The target is the dual specificity phosphatase of Acanthamoeba castellanii medusavirus.

Target sequence: MADCIADLVAPGLYLGNIKALAALVSCESEEQSSWCVVSVLDDIDRHGLQMPRYVHGHHHITIRDAPGDDLSRHFAHAHEFIKKSLEQDKTVLVHCMAGISRSASIVAAHLMLERKIGRDEALAIVKRARPIAGPNHGFRKQLKELEGLIFAK

Starting nanobody, numbered sequentially like the target: QVQLQESGGGLVQPGGSLRLSCAASGLTSKNYIMSWYRQAPGKERELVATTFSTLTLIQYADSVKGRFTISRDNAKNTVSLQMNSLKPEDTAVYYCNLELLRLFTSTQYWGQGTQVTVSS

Backbone model:
């Protein structure tokens, strides 16, 4: 009957694929007015993306799903965007194309920063909510580096 | 409910062209994804091309980039696949797929398939 295209990871925070964005874009204005979006897409995919005016916040990260790409430079700003959006009672969708690696890494980084927890605990929360989630090995390494920064003396 | 009708398959020589068409009827929403898949004998069904109704996003399998073009006619709820520079490896049954989107869920519909044969 229905396939799951986004999953609730924490109160007000969804992790999904590009289909979740497509579904959100087509909703009636009232539902869209309560949402903020973090899109994590490569340059080609970003080019074709157009958000409706009534999505009240959109943070875009341009990156490939490649272990050598530096996602970590975006962790702090993405975290602050998500945190601020949730404090304003908005619902947040964090997505990439597949909802597996790039967006899962951003959500994990947010959880680590917000809750002061390690990488493995954050990824377990993400994996429980969305079983197909799994950042690539480079992004997992970058999350481990973030852990070191969070728990430094 | 939603029904999909493919057309345009056939027999063609290597290097030739075909244009597949898929018309959707019974739609209950304007938010959907239409895709072409293909399945060669003894192989798994694979995605060929995807287009969205509400996003300006098109995706292609690497094996067809530059040769195939997906397009849509929103007035007729029809998607087409222009297949140029056809190779024997493109021989397969081609299926139209429509994924009807709801918030965070979807339902897929499949056409019956149309045969494309590229004969050397």
């Amino acid at each position: 009957m229905a396939d799951c295209i986004a999953d609730l990871v924490a109160p007000g925070l969804y992790l999904g694929n590009i289909k979740a964005l497509a579904a959100l874009v087509s909703c009636e204005s009232e539902e869209q007015s309560s949402w903020c979006v973090v899109s994590v897409l490569d340059d080609i995919d970003r080019h074709g993306l157009q958000m409706p005016r009534y999505v009240h916040g959109h943070h875009h990260i341009t990156i490939r799903d490649a272990p050598g790409d530096d996602l970590s430079r975006h962790f702090a700003h993405a975290h602050e965007f998500i945190k601020k959006s949730l404090e304003q009672d908005k619902t947040v969708l964090v997505h990439c194309m597949a909802g597996i690696s790039r967006s899962a890494s951003i959500v994990a980084a947010h959880l680590m920063l917000e809750r002061k927890i390690g990488r493995d605990e954050a990824l377990a929360i993400v994996k429980r909510a969305r079983p197909i989630a799994g950042p690539n090995h480079g992004f997992r390494k970058q999350l481990k580096e973030l852990e070191g920064l969070i728990f430094a003396k | 409910q939603v029904q999909l009708q493919e057309s345009g398959g056939g027999l063609v020589q290597p290097g030739g062209s075909l244009r597949l068409s898929c018309a959707a009827s019974g739609l209950t929403s304007k938010n959907y994804i239409m895709s072409w898949y293909r399945q060669a004998p003894g192989k798994e069904r694979e995605l060929v091309a995807t287009t969205f109704s509400t996003l300006t996003l098109i995706q292609y399998a690497d094996s067809v980039k530059g040769r195939f073009t997906i397009s849509r006619d929103n007035a007729k709820n029809t998607v087409s696949l222009q297949m140029n520079s056809l190779k024997p490896e493109d021989t397969a049954v081609y299926y139209c797929n429509l994924e009807l989107l709801r918030l965070f869920t979807s339902t897929q519909y499949w056409g019956q398939g149309t045969q494309v044969t590229v004969s050397s």

Every structure and outcome here is a computer prediction, untested by experiment.

Problem: How does the starting nanobody respond to L57N/L101F?

Solution: Computed binding goes down, and the model cannot place the design reliably. In CDR2, L57 lies against target I18 and M97, nonpolar partners that may suit asparagine poorly. The CDR3 swap could also be responsible, since it enlarges a residue already grazing the target.

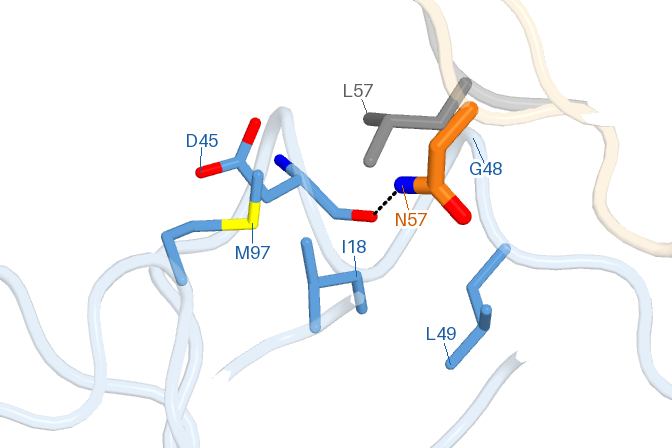
L57N near target I18 and M97, with the old side chain gray, the new one orange and the target blue. Each close-up shows one of several predicted models, with close polar atoms joined by dashes; a bond that most other predictions lack is treated as absent in the text.

Problem: What does I33Q/F104N/S106T do to the same parent?

Solution: Predicted binding is reduced, with no dependable pose. In the parent, I33 of CDR1 touches target K19, and F104 of CDR3 covers target A6, Y14 and W35. Making both polar plausibly sacrifices hydrophobic contact, though no swap is isolated.

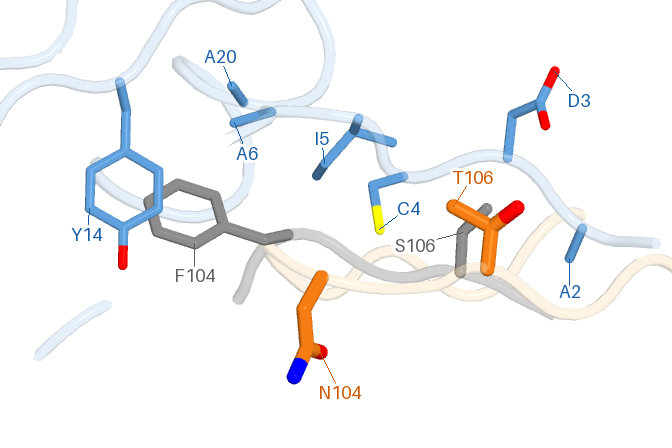
F104N and S106T with target D3, A6 and Y14.

Problem: What follows from E99T alone?

Solution: The swap is predicted to be deleterious, and the pose becomes uncertain. E99 in CDR3 forms a salt bridge with target K19, which short, neutral threonine cannot make. That attraction apparently outweighs any repulsion from nearby target D3.

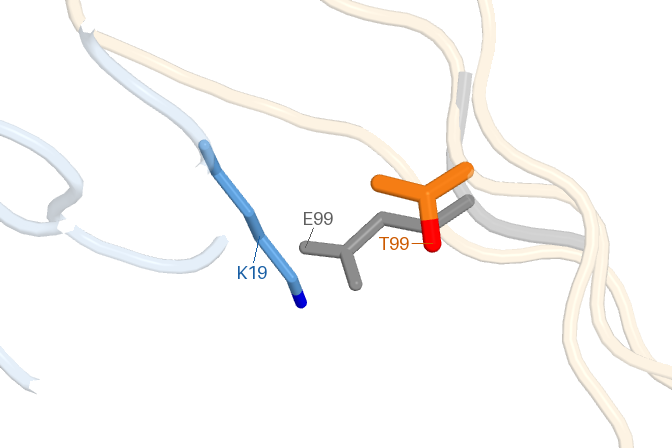
E99T beside target K19.

Problem: How does T54V, in CDR2, compare with the parent?

Solution: Computed binding goes up. Threonine only brushes the target helix, whereas valine settles against its A22, and binder F52 gains contact with target K19. Trading a hydroxyl for a methyl probably suits this nonpolar surface. The design becomes the parent.

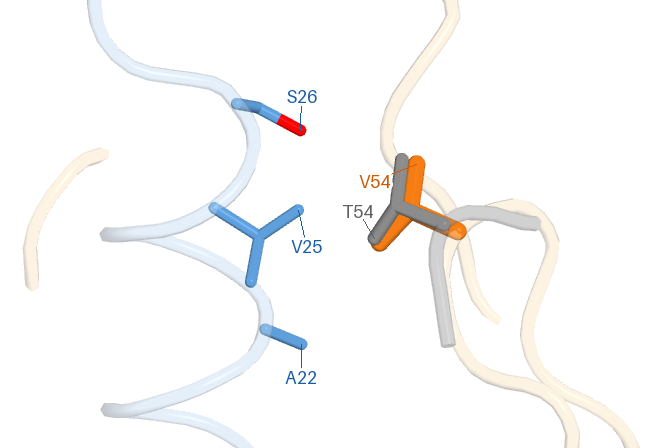
T54V with target A22, V25 and S26.

Problem: What is the effect of N31Y/F104I?

Solution: The design scores below the parent in predicted binding and has no reliable placement. N31 in CDR1 hydrogen-bonds to target S26 and the backbone of target A22. Tyrosine may be too long to do so, while isoleucine lacks the broad ring of F104.

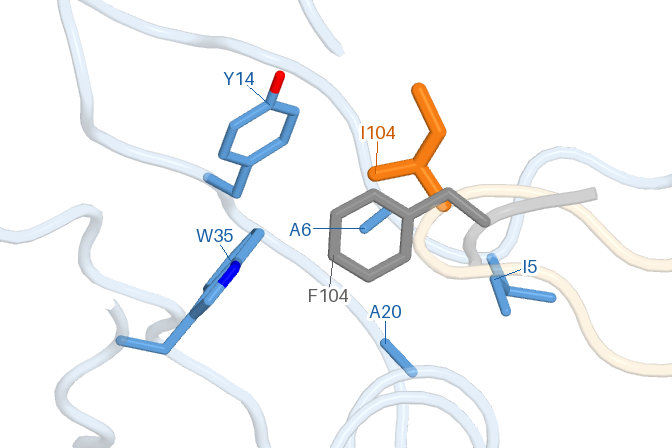
F104I with target A6, Y14 and W35.

Problem: How does L57T/F104L fare?

Solution: Predicted binding is essentially unchanged, and the parent stays. T57 keeps only target M97, and L104 only target Y14. Meanwhile, binder L101 gains target A22 and A23, and binder L103 gains target L24, perhaps offsetting the losses.

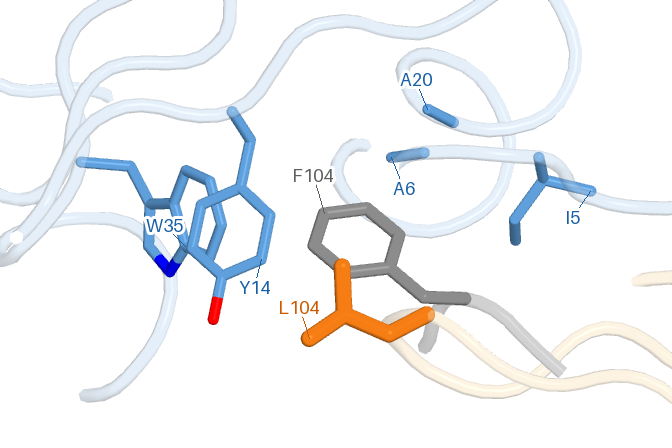
F104L with target A6, Y14 and W35.

Problem: What happens with N31T/L55V/L103T?

Solution: Computed binding goes down sharply, leaving no trustworthy pose. L55 in CDR2 rests among target I18, A22 and L49, which shorter valine may struggle to reach. The other swaps alter a hydrogen-bonding residue and make part of CDR3 polar, so the cause is unresolved.

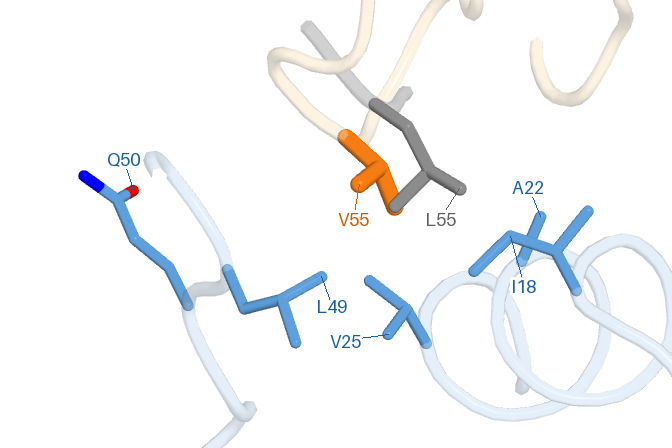
L55V with target I18, A22 and L49.

Problem: What does R102Y/L103F do in CDR3?

Solution: Predicted binding is improved, and both swaps are kept. F103 meets target W35, which leucine only skimmed, suggesting a favorable aromatic pairing. Y102 makes no lasting contact, though it could act indirectly. Elsewhere, binder L55 gains target L21 and binder F104 gains target L24, while two CDR2 contacts lapse.

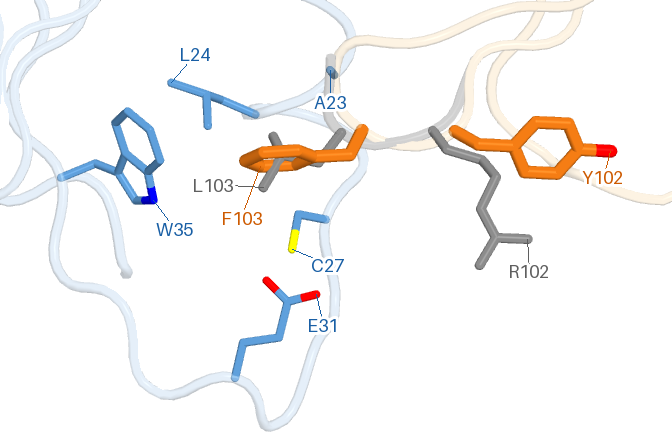
R102Y and L103F with target A23, L24 and W35.

Problem: How does CDR2 respond to F52W/L55R/T56D?

Solution: The combination is predicted to be strongly deleterious, and its placement is unclear. F52 and L55 share target I18 and A22, while T56 hydrogen-bonds to the backbone of target G48. A larger ring and two charges probably fit this largely hydrophobic patch badly.

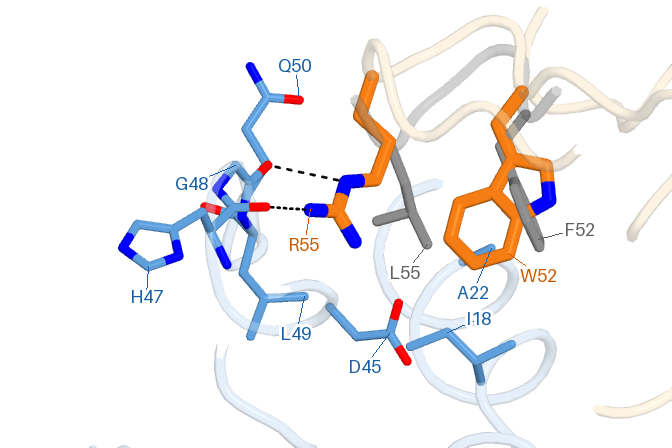
F52W and L55R with target I18, A22 and L49.

Problem: What is the outcome of N31T/T56R/F104P?

Solution: Computed binding goes up, giving a new parent. P104 surrenders most of the phenylalanine's contacts, but backbone hydrogen bonds form with target I5 and A6, and binder F103 reaches target A6. Proline may hold CDR3 in a shape suited to this pairing.

T31 keeps a hydrogen bond to target S26. R56 trades the bond to target G48 for contact with target Q50, whose backbone now pairs with that of binder L55. No single swap can be credited.

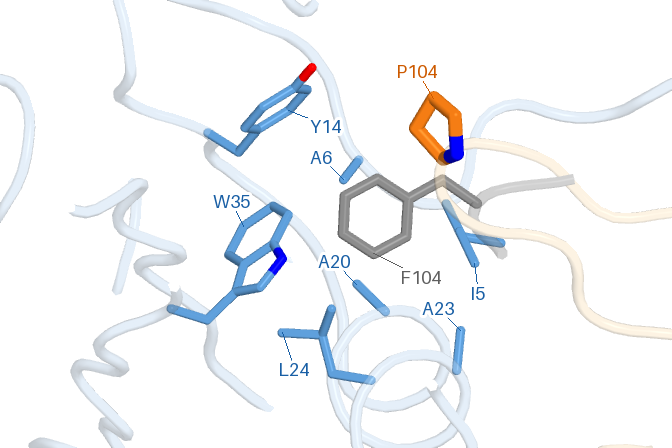
F104P with target I5, A6 and Y14.

Problem: How does T31F/L57V compare with this parent?

Solution: It scores far below the parent in predicted binding. F31 touches target S26 but cannot hydrogen-bond through its side chain. V57 falls away from target I18 and L49, and binder L55 loses its backbone bond to target Q50. Either swap could be costly.

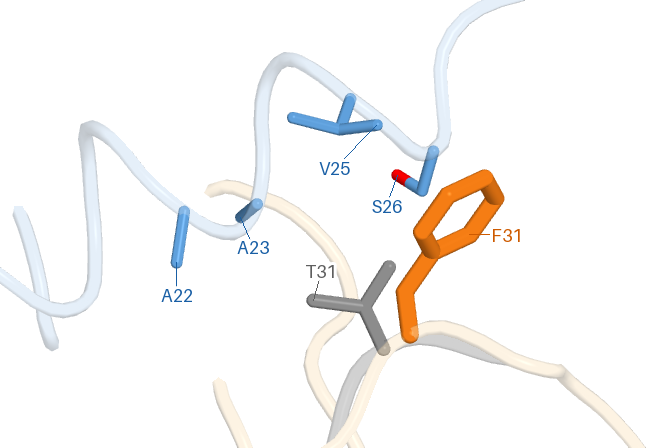
T31F with target A22 and S26.

Problem: What comes of T31N/P104F/T105S, which restores two starting residues?

Solution: Predicted binding is greatly reduced. N31 still bonds to target S26, and F104 covers a broad patch, but the backbone bonds to target I5 and A6 vanish. Binder F103 loses target A6 and Y14, S105 loses target D3, and binder L55 loses its bond to target Q50. Backbone pairing may matter more here than side-chain bulk.

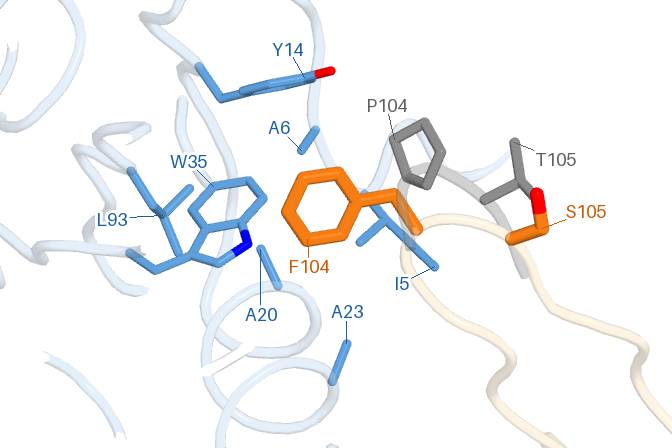
P104F and T105S with target I5, A6 and Y14.

Problem: What do the two aromatic swaps L55Y/R56F do?

Solution: Computed binding goes down. Y55 gains a hydrogen bond to the backbone of target A22 but loses target I18 and the backbone pairing with target Q50. F56 hardly engages the target, and binder L57 also leaves target I18. The rings may unsettle CDR2.

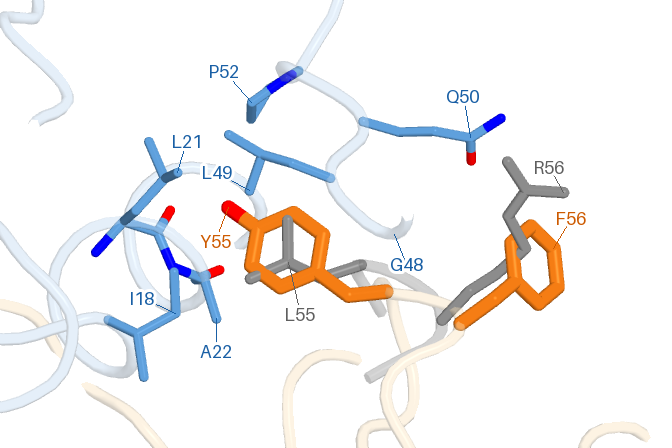
L55Y and R56F with target I18, A22 and Q50.

Problem: What is the effect of F52R alone?

Solution: The swap is predicted to be strongly deleterious. Phenylalanine lies across target I18, K19 and A22, whereas arginine makes only glancing contact, and binder L57 loses target I18. A positive charge probably suits neither the nonpolar surface nor the neighboring lysine.

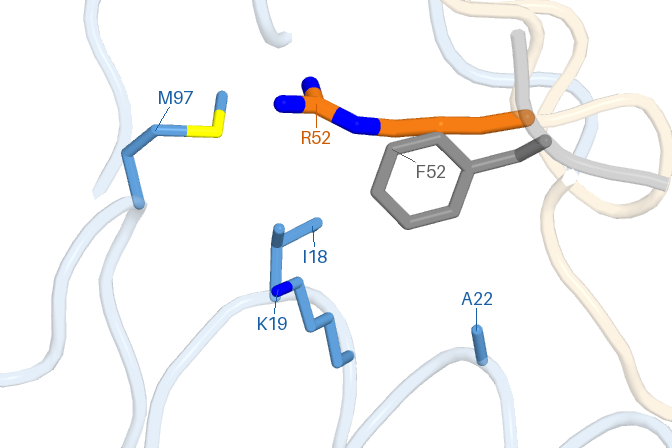
F52R with target I18, K19 and A22.

Problem: How does I33E/L55M fare?

Solution: Predicted binding is reduced. E33 forms no salt bridge with target K19 and loses isoleucine's contact there. M55 touches target I18 and L49 but gives up target L21, A22 and the bond to target Q50. Binder F52 also loses target A22, suggesting a looser fit against the helix.

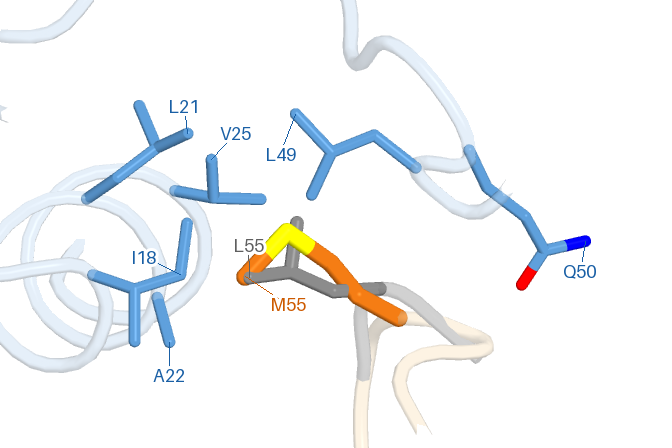
L55M with target I18, L21 and A22.

Problem: What results from L55E/S106A?

Solution: Computed binding goes down steeply. A106 preserves the backbone hydrogen bond to target D3. E55 bonds to the backbone of target Q50 but abandons target I18, L21 and A22. A charge at this hydrophobic site is the likelier culprit, although the swaps are not separated.

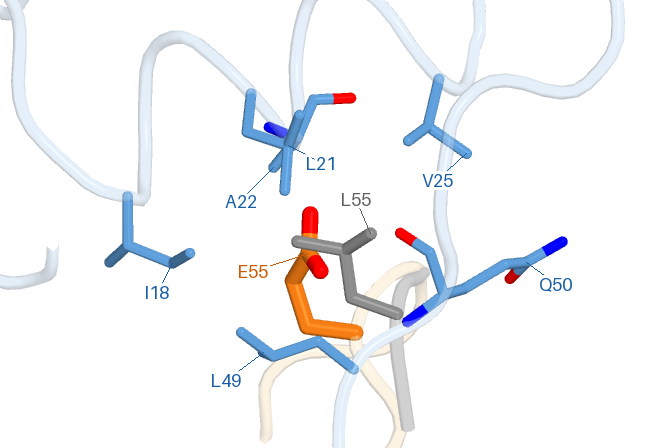
L55E with target I18, L21, A22 and Q50.

Problem: What does Y32N/I33V do in CDR1?

Solution: The design scores above the parent in predicted binding, and both swaps are kept. Neither residue at position 32 holds a contact, and V33 touches target K19 less than isoleucine does. The contacts do not explain the gain.

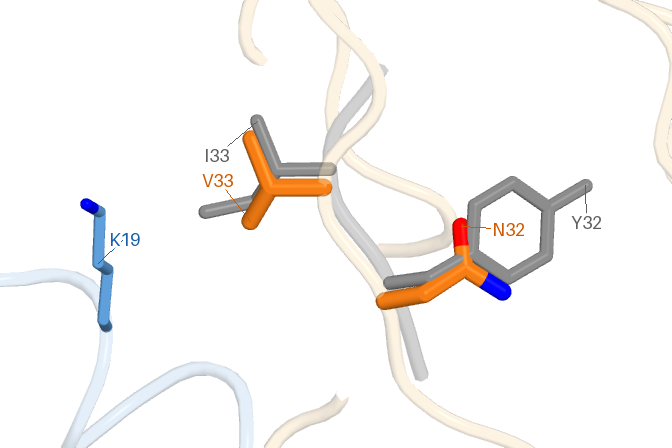
Y32N and I33V with target K19.

This last design is the best overall. It carries N31T/Y32N/I33V/T54V/T56R/R102Y/L103F/F104P, has a confidently modelled interface, and is predicted to bind far better than the start.

Final sequence: QVQLQESGGGLVQPGGSLRLSCAASGLTSKTNVMSWYRQAPGKERELVATTFSVLRLIQYADSVKGRFTISRDNAKNTVSLQMNSLKPEDTAVYYCNLELLYFPTSTQYWGQGTQVTVSS

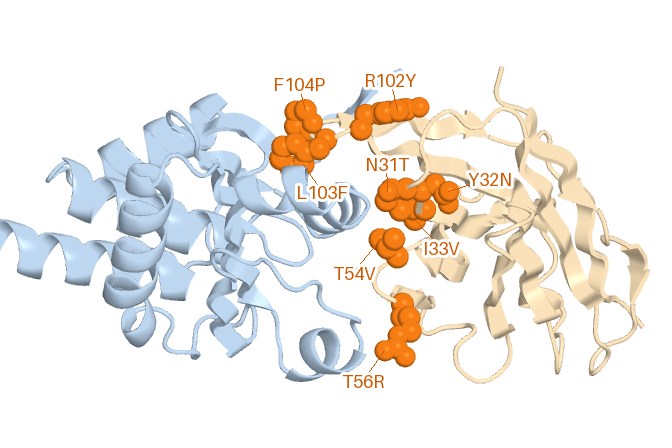
The final complex, with the target pale blue, the binder pale orange and the changed side chains as orange spheres.

The predictions favor a binder that covers the target helix from I18 to V25 with nonpolar side chains: F52, V54, L55 and L57 in CDR2, helped by L101 in CDR3. They also favor an acidic residue at binder position 99 for target K19, and a small hydrogen-bonding residue at binder position 31 for target S26.

In CDR3, they favor an aromatic ring at 103, reaching target Y14, L24 and W35, beside proline at 104. Backbone hydrogen bonds join binder P104 to target I5 and A6, binder S106 to target D3, and binder L55 to target Q50.

The predictions argue against losing the salt bridge, putting a charge at binder positions 52 or 55, placing a large ring at 31, or trading backbone pairing for bulk. The clearest warnings come from E99T and F52R, each tested alone; the others are inferred from combined swaps.